Nanobody design against a HigA family antidote protein

The target was an addiction module antidote protein of the HigA family from Pseudidiomarina, possibly a single domain of it.

Target sequence: MTKQFKPTIKRRIRHPGEIFKQQFIVRYNLKIQDAANKLHINRVQLSRFLNGHDAVTVTLARKLEVATNVSAEYWLNRQARFNLHEAQRQQHEVQAESLFG

Starting nanobody, numbered sequentially rather than by an antibody scheme: QVQLQESGGGLVQAGGSLRLSCAAAGRIDSSYTMGWFRQAPGKEREFVGTMNWKDGSTYYADSVKGRFIISRDNAKNTVYLQMNSLKPEDTAVYYCAALRFDLERDILIDYWGQGTQVTVSS

Co-folded model of the target and the binder:
Amino acid sequence: MTKQFKPTIKRRIRHPGEIFKQQFIVRYNLKIQDAANKLHINRVQLSRFLNGHDAVTVTLARKLEVATNVSAEYWLNRQARFNLHEAQRQQHEVQAESLFG
Amino acid sequence: QVQLQESGGGLVQAGGSLRLSCAAAGRIDSSYTMGWFRQAPGKEREFVGTMNWKDGSTYYADSVKGRFIISRDNAKNTVYLQMNSLKPEDTAVYYCAALRFDLERDILIDYWGQGTQVTVSS
């Protein structure tokens, strides 16, 4: 019998730093300095990422893949999804026209 | 659909050694991280250590670093916890876990064994 996670109400779009904090840092009760050491980044850089102040770079995404076994592509895609959601929430108008008329 | 069974727990004197085994039934692939956790009476379950199934890399809690060693036998689909230099404060029920990140829901899904008791006498 398969143990399935019960569906929940759709969560808000989260910054990848929040996902990493909640699912890895908090879940494993890790010290921020220890996590920064394992990622080979300084504590300030990690803290900014965890709080949603810094975007995932390709370099950070690759480090997260090694540390979490979650692909670099996942982390980059979550950053892109967050960025698009924030632009939509702020109702930024985009000026463009169809290429075909 | 991972089923996990721990074995190898028991009573041991302080300073002694014990090896726990965790046999996995079901699909374990490179997307999993295997882990050991423990829970002493009246305390919250705490992290002991993990092994990334993809490359075998390990990570340990500070309280056990240097004393505990996680290893595996891929052919038997089994992960081990070698516990050396045991202390009375290592007394706990030890749980094996298989962890997989759900990319669609952005959550870490876990599967747990029943646990095996380790008691370290002073």

All structures and effects on binding described here came from a prediction model, not from laboratory tests.

Owing to S31R and F101Y, the first mutant's predicted complex weakened relative to the starting design, the initial incumbent. The backbone of binder S31 had hydrogen-bonded to target N69, while F101, in CDR3, had nestled among target I19, Q23, F24, V70 and Y74. The mutant could not be placed reliably. An added hydroxyl may have suited that largely nonpolar pocket poorly, though the bulky arginine could also have been responsible.

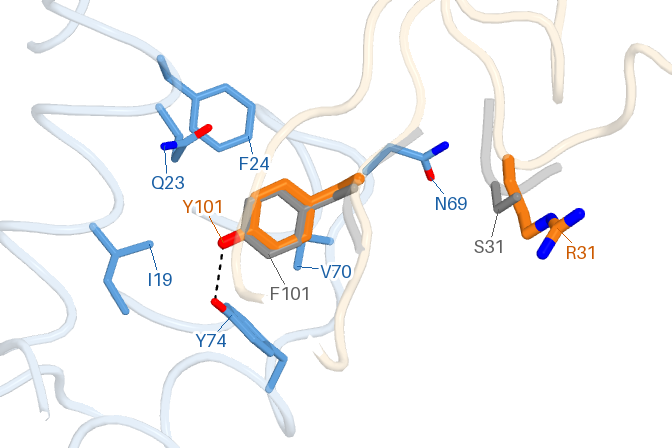
F101Y and S31R near target I19, F24, N69, V70 and Y74, with old side chains gray, new ones orange and target residues blue. The close-ups each come from a single predicted structure, whose polar contacts are dashed; the text follows the consensus of the predictions, so the two can differ.

T33S rendered the binder about as sticky toward the target as before in the prediction. This CDR1 threonine had only grazed target N69, and serine made no lasting contact, so the lost methyl group apparently mattered little. The incumbent stayed.

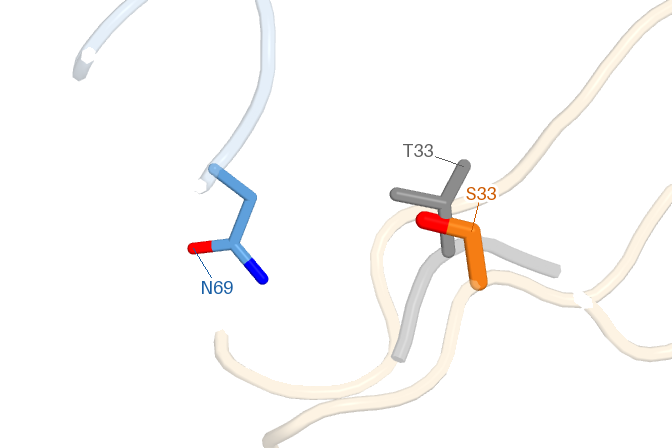
T33S beside target N69.

With N52K and E104D, the complex was expected to be about as stable as before. In CDR2, lysine kept the asparagine's packing against target N69 and added a hydrogen bond to the backbone of target V66. In CDR3, the shorter aspartate gave up a faint contact with target R78. The new bond brought no net gain, and neither mutation was kept.

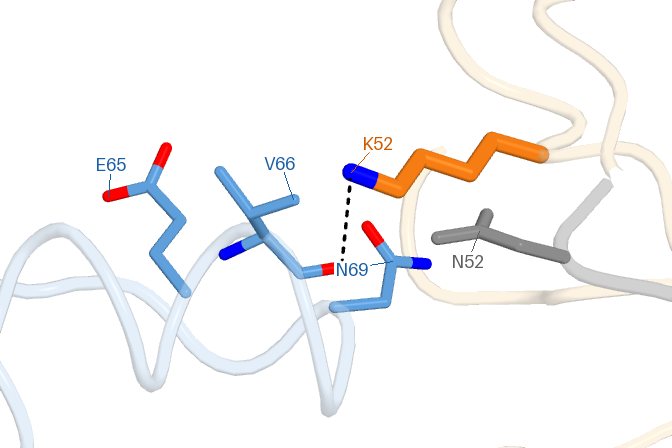
N52K with target E65, V66 and N69.

After S30A, the modelled complex held much as before. This CDR1 position hydrogen-bonded to target N69 through its backbone, which alanine did equally well. The serine hydroxyl seemed dispensable, but the incumbent remained.

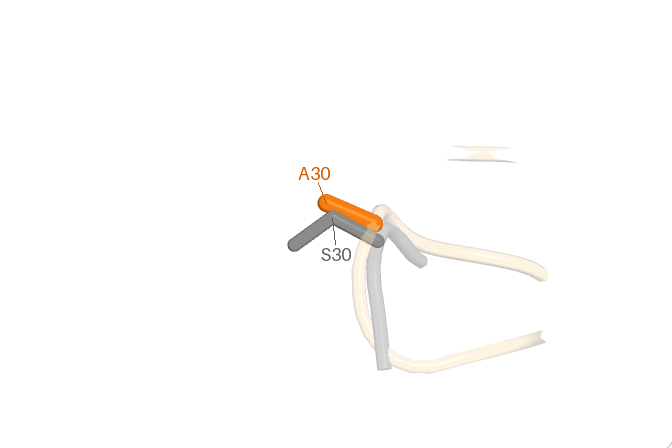
S30A, with no target residue near enough to be drawn.

L103K and D106E made the binder less sticky in the prediction. Both sat in CDR3. L103 had leaned on target Y74 and bonded through its backbone to target R78. Binder D106 had formed a salt bridge with target R78, hydrogen-bonded to target Y74, packed against target I19 and made a backbone bond to target R14. No dependable binding position emerged. Glutamate may have been too long for this network, or lysine unwelcome near the target's arginines.

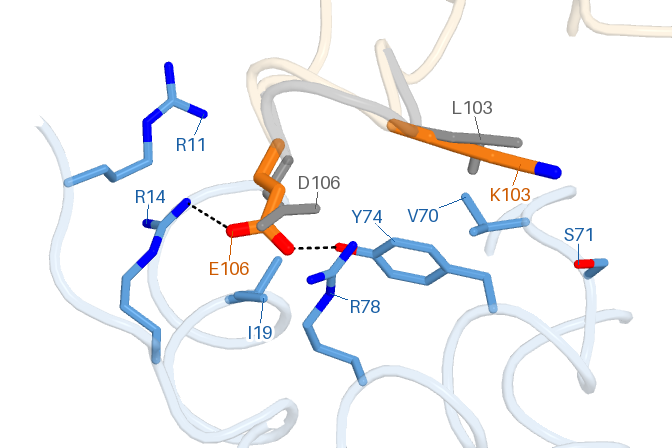
D106E and L103K among target R14, I19, Y74 and R78.

Once the binder acquired F101S, the complex was expected to be much less stable. The phenyl ring had filled the pocket lined by target I19, Q23, F24, V70 and Y74, and without it the model found no convincing fit. This lone mutation marked F101 as an anchor, probably because a small polar side chain left the hydrophobic surface uncovered.

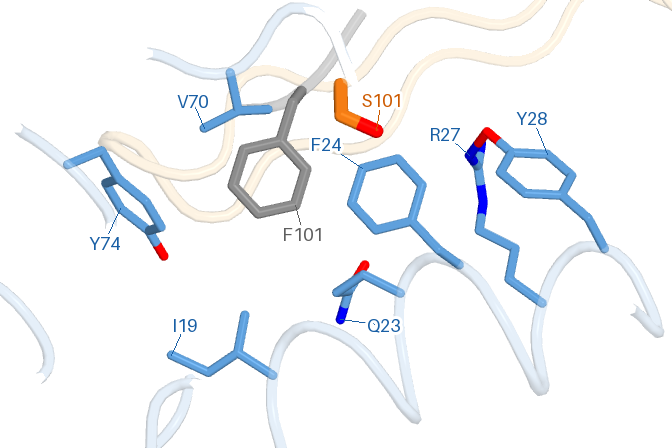
F101S with target I19, Q23, F24, V70 and Y74.

Y59R left the predicted complex about as strong as before. Neither side chain at this CDR2 position touched the target consistently. Binder F37, in the framework, lost its packing on target Y28 at no evident cost. The mutation was not retained.

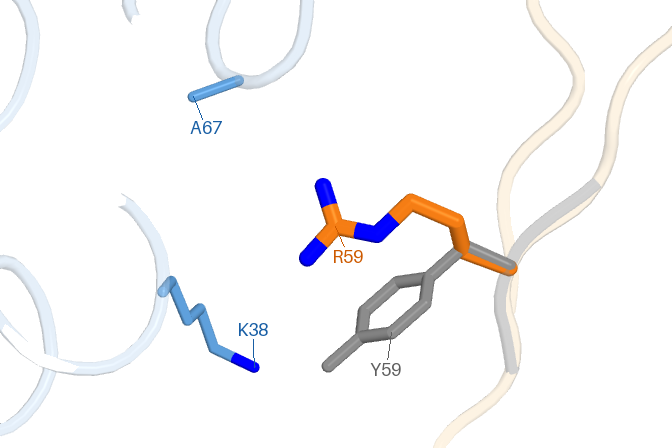
Y59R near target K38 and A67, with the old binder laid onto the new pose.

Y59N and L103P together rendered the binder stickier in the model. Asparagine made a hydrogen bond to target K38 that the tyrosine had not. Proline preserved both the packing on target Y74 and the backbone bond to target R78, and may have stiffened CDR3 in a useful shape. Either could have supplied the gain, and this mutant became the incumbent.

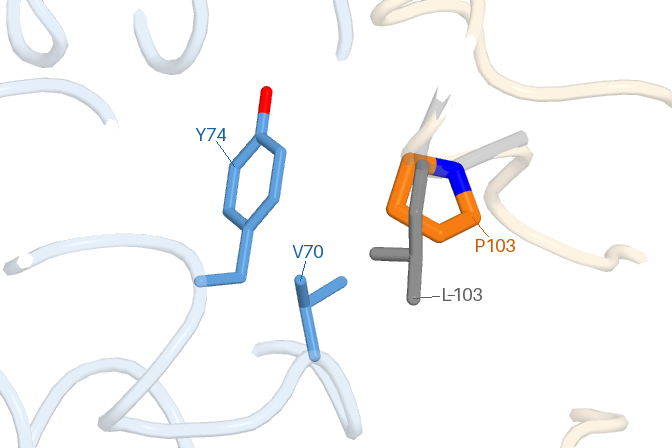
L103P beside target V70 and Y74.

With S30L and L108D, the complex was expected to be far less stable. Binder L108, in CDR3, had rested against target F24 and Y28 while its backbone bonded to target Q23 and R27; binder S30 had offered a backbone bond to target N69. The mutant's placement was uncertain. A charge against aromatic rings seemed the likelier cause, since position 30 had tolerated alanine, although leucine was not tested there alone.

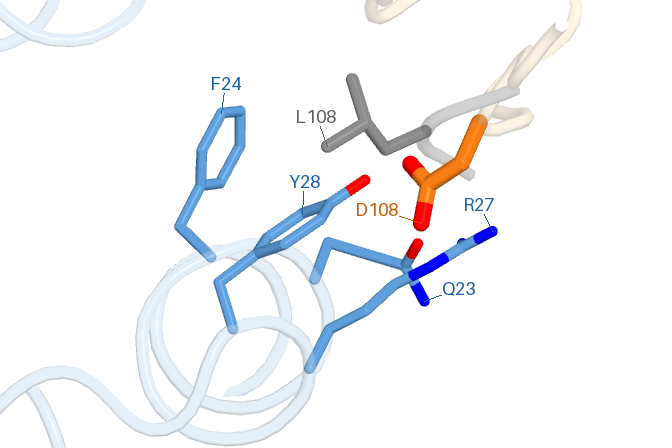
L108D with target Q23, F24, R27 and Y28, the mutant laid onto the earlier design's pose.

Owing to Y32F and D106M, the computed complex weakened sharply. Binder Y32, in CDR1, had merely brushed target N69, whereas D106 had paired with target R78 and Y74. No trustworthy arrangement was found. Methionine could not reproduce the carboxylate's polar contacts, making it the stronger suspect.

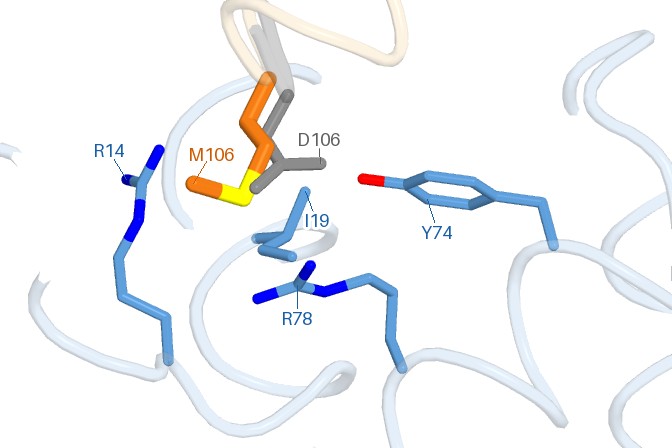
D106M among target R14, I19, Y74 and R78.

N59S and L99M increased the binder's predicted stickiness. Serine kept the hydrogen bond to target K38, and the backbone of neighboring binder Y60 now bonded to that lysine too. In CDR3, methionine packed on target Y28 as leucine had. The smaller serine may have allowed a closer approach, or the flexible methionine a better fit. Both passed into the new incumbent.

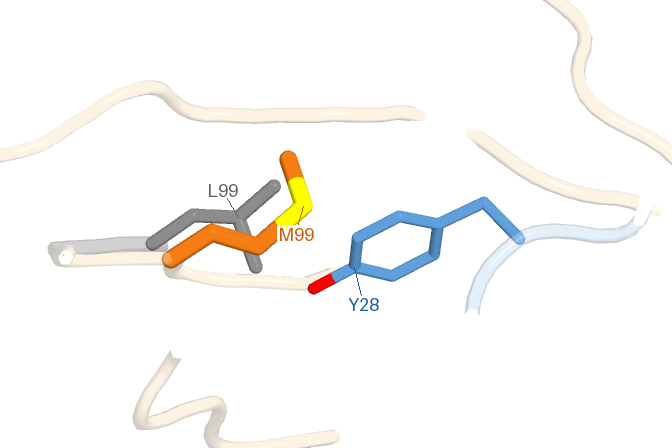
L99M against target Y28.

Given I107L and D110E, both in CDR3, the complex was expected to be less stable. Position 107 shifted its packing from target Q23 to target P7. Glutamate retained the aspartate's salt bridge to target R27 and hydrogen bond to target Y28, and added packing on that arginine, but framework W112 of the binder lost its contact with target Y28. These conservative changes may have disturbed the loop's seating, and both were dropped.

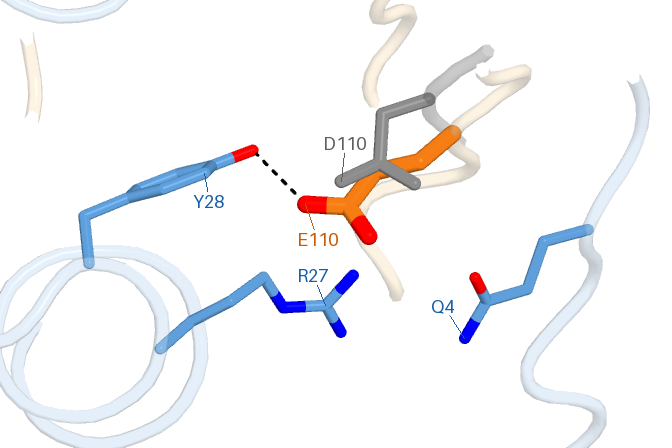
D110E with target Q4, R27 and Y28.

After S30T and E104A, the modelled complex remained about as strong. Binder position 30 by now only skimmed target N69, with either side chain. Alanine lost the glutamate's slight contact with target R78, while binder D106 gained a salt bridge to target R81. Both mutated positions looked peripheral, and the incumbent stood.

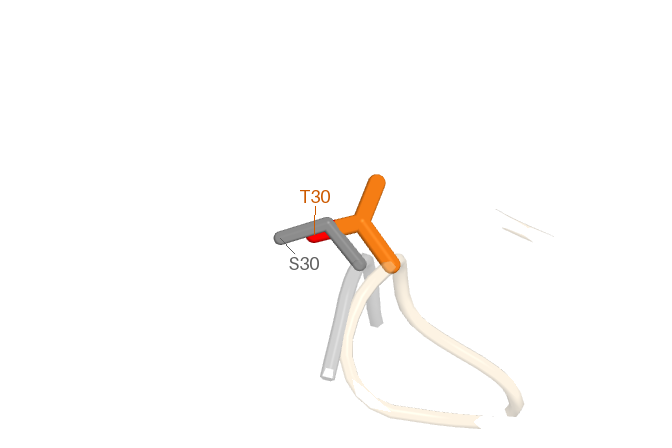
S30T, with no target residue within drawing range.

S59T and F101Y rendered the binder much less sticky in the prediction. Binder S59 had bonded to target K38, and F101 had occupied the pocket around target F24 and V70. The model could not settle on a binding position. Threonine could in principle have kept the hydrogen bond, and F101Y had already appeared in a weakened mutant, so suspicion fell on the tyrosine, though it was never isolated.

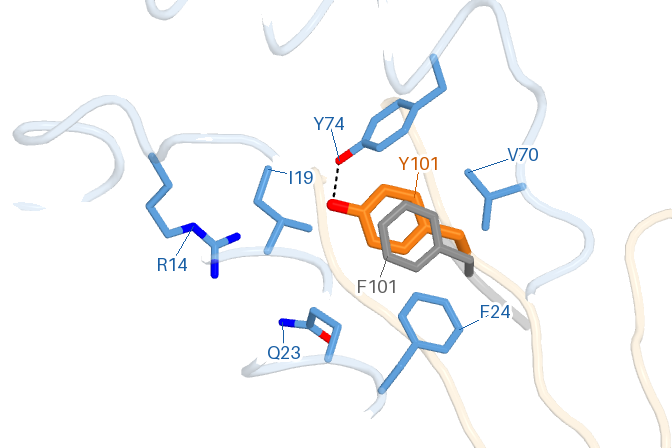
F101Y among target I19, Q23, F24, V70 and Y74.

Once the binder carried S59D and D106I, the complex was expected to be far less stable. Aspartate at 59 might have paired with target K38 in place of serine, but no reliable placement supported this. Isoleucine at 106 could form neither the salt bridge to target R78 nor the hydrogen bond to target Y74, which plausibly explained the loss.

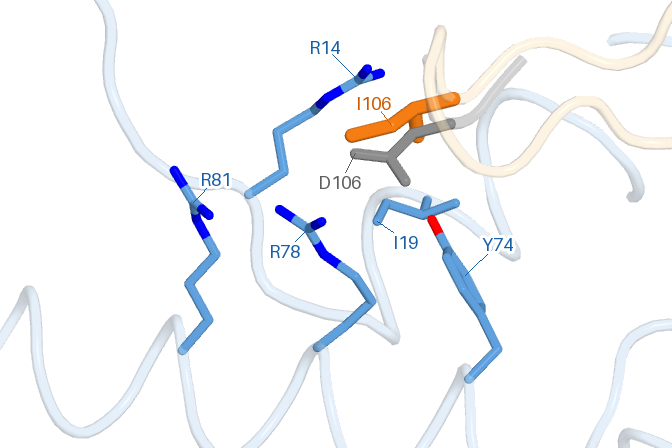
D106I with target R14, I19, Y74, R78 and R81.

With F101A and D106T, the predicted complex weakened greatly. Alanine removed the ring from the pocket around target I19 and F24, and threonine removed the charge facing target R78. The mutant had no credible docking position. Either loss might have sufficed.

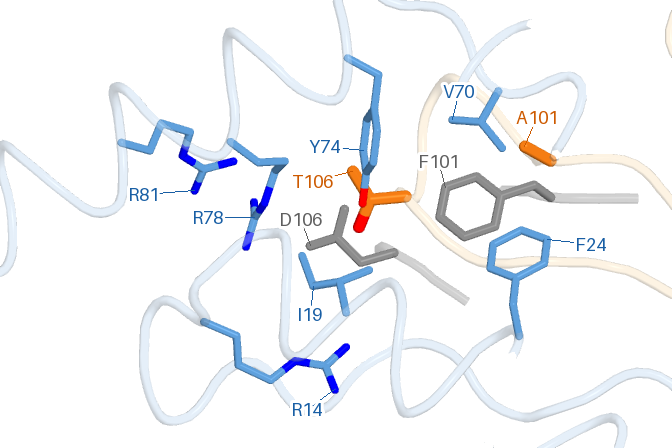
D106T and F101A near target I19, F24, V70, Y74 and R78.

L108M made the binder much stickier in the model. Methionine kept the backbone bonds to target Q23 and R27 and the packing on target F24, R27 and Y28, while giving up packing on target Q23. These contacts did not explain so large a gain; perhaps the flexible, sulfur-containing side chain fitted the aromatic rings better. This mutant became the incumbent.

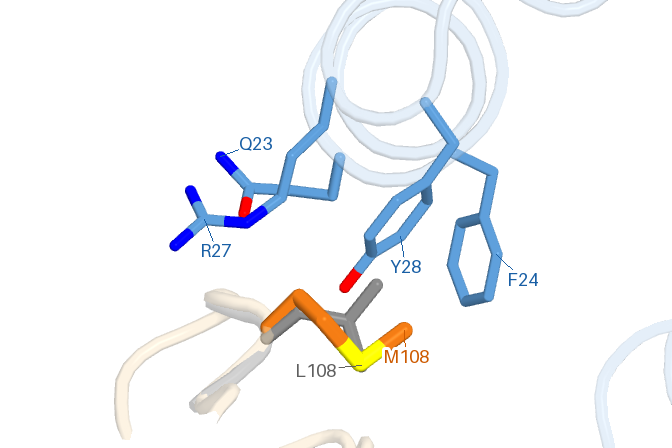
L108M against target Q23, F24, R27 and Y28.

With S31D, the complex was expected to be about as stable as before. Serine and aspartate alike made only glancing contact with target N69, so the added charge apparently had little to act on. The incumbent was unchanged.

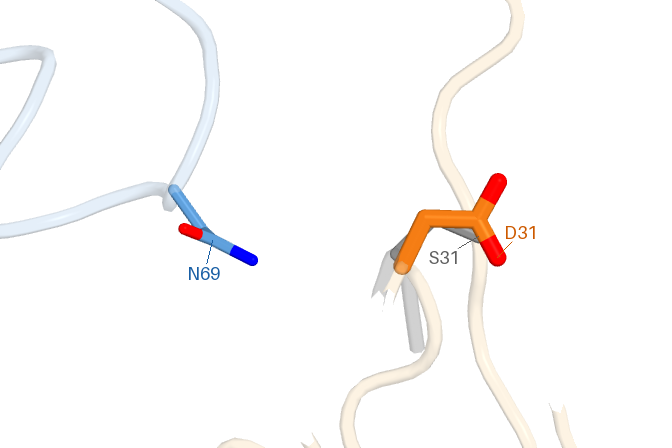
S31D beside target N69.

After I107A, the computed complex held roughly as before. Alanine lost most of the isoleucine's packing on target Q23. Binder M108 took up contact with that glutamine but lost its backbone bond to target R27, and binder E44 came to rest against target N29. Bulk at 107 seemed unnecessary, but the mutation was not adopted.

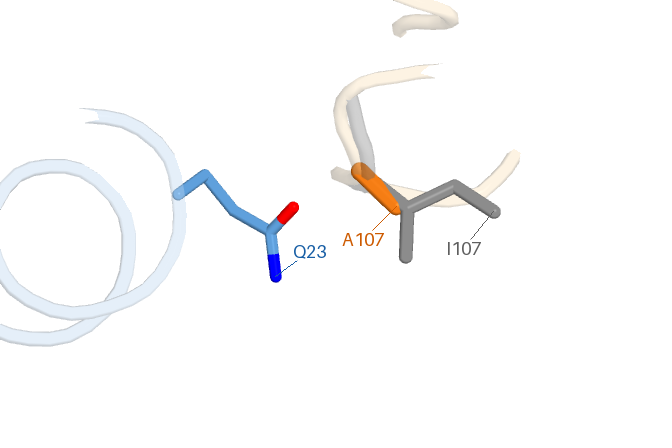
I107A beside target Q23.

The best design overall carried Y59S, L99M, L103P and L108M. It was predicted to bind far better than the start, with a confidently modelled interface.

Final sequence: QVQLQESGGGLVQAGGSLRLSCAAAGRIDSSYTMGWFRQAPGKEREFVGTMNWKDGSTSYADSVKGRFIISRDNAKNTVYLQMNSLKPEDTAVYYCAAMRFDPERDIMIDYWGQGTQVTVSS

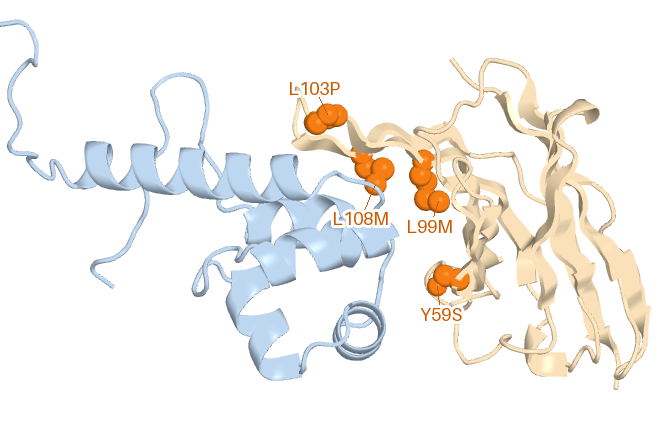
The whole final complex, with the target pale blue, the binder pale orange and side chains that differ from the start as orange spheres.

The predictions favored an interface carried by CDR3. They called for phenylalanine at binder 101, in the pocket of target I19, Q23, F24, V70 and Y74, and aspartate at 106, facing target Y74, R78 and R81. Every mutant altering either fared worse, even with tyrosine or glutamate, although only F101S was tested alone. At 108 they favored a flexible hydrophobic side chain against target F24 and Y28, with methionine giving the clearest single gain and aspartate best avoided. Binder M99, F37 and W112 also packed on target Y28, while D110 bonded to it and to target R27; extending D110 to glutamate alongside I107L was unfavorable.

Proline at binder 103 against target Y74 and a small polar residue at 59 toward target K38 were also favored, though these, like M99, helped only as parts of pairs. Binder positions 30, 31, 33, 52, 104 and 107 tolerated some substitutions without predicted gain. Like charges remained close at binder D62 and target D34, and at binder K65 and target K38, and relieving them was untested. Above all, the predictions favored keeping the target's aromatic patches covered by nonpolar side chains and its arginines paired with short acidic ones.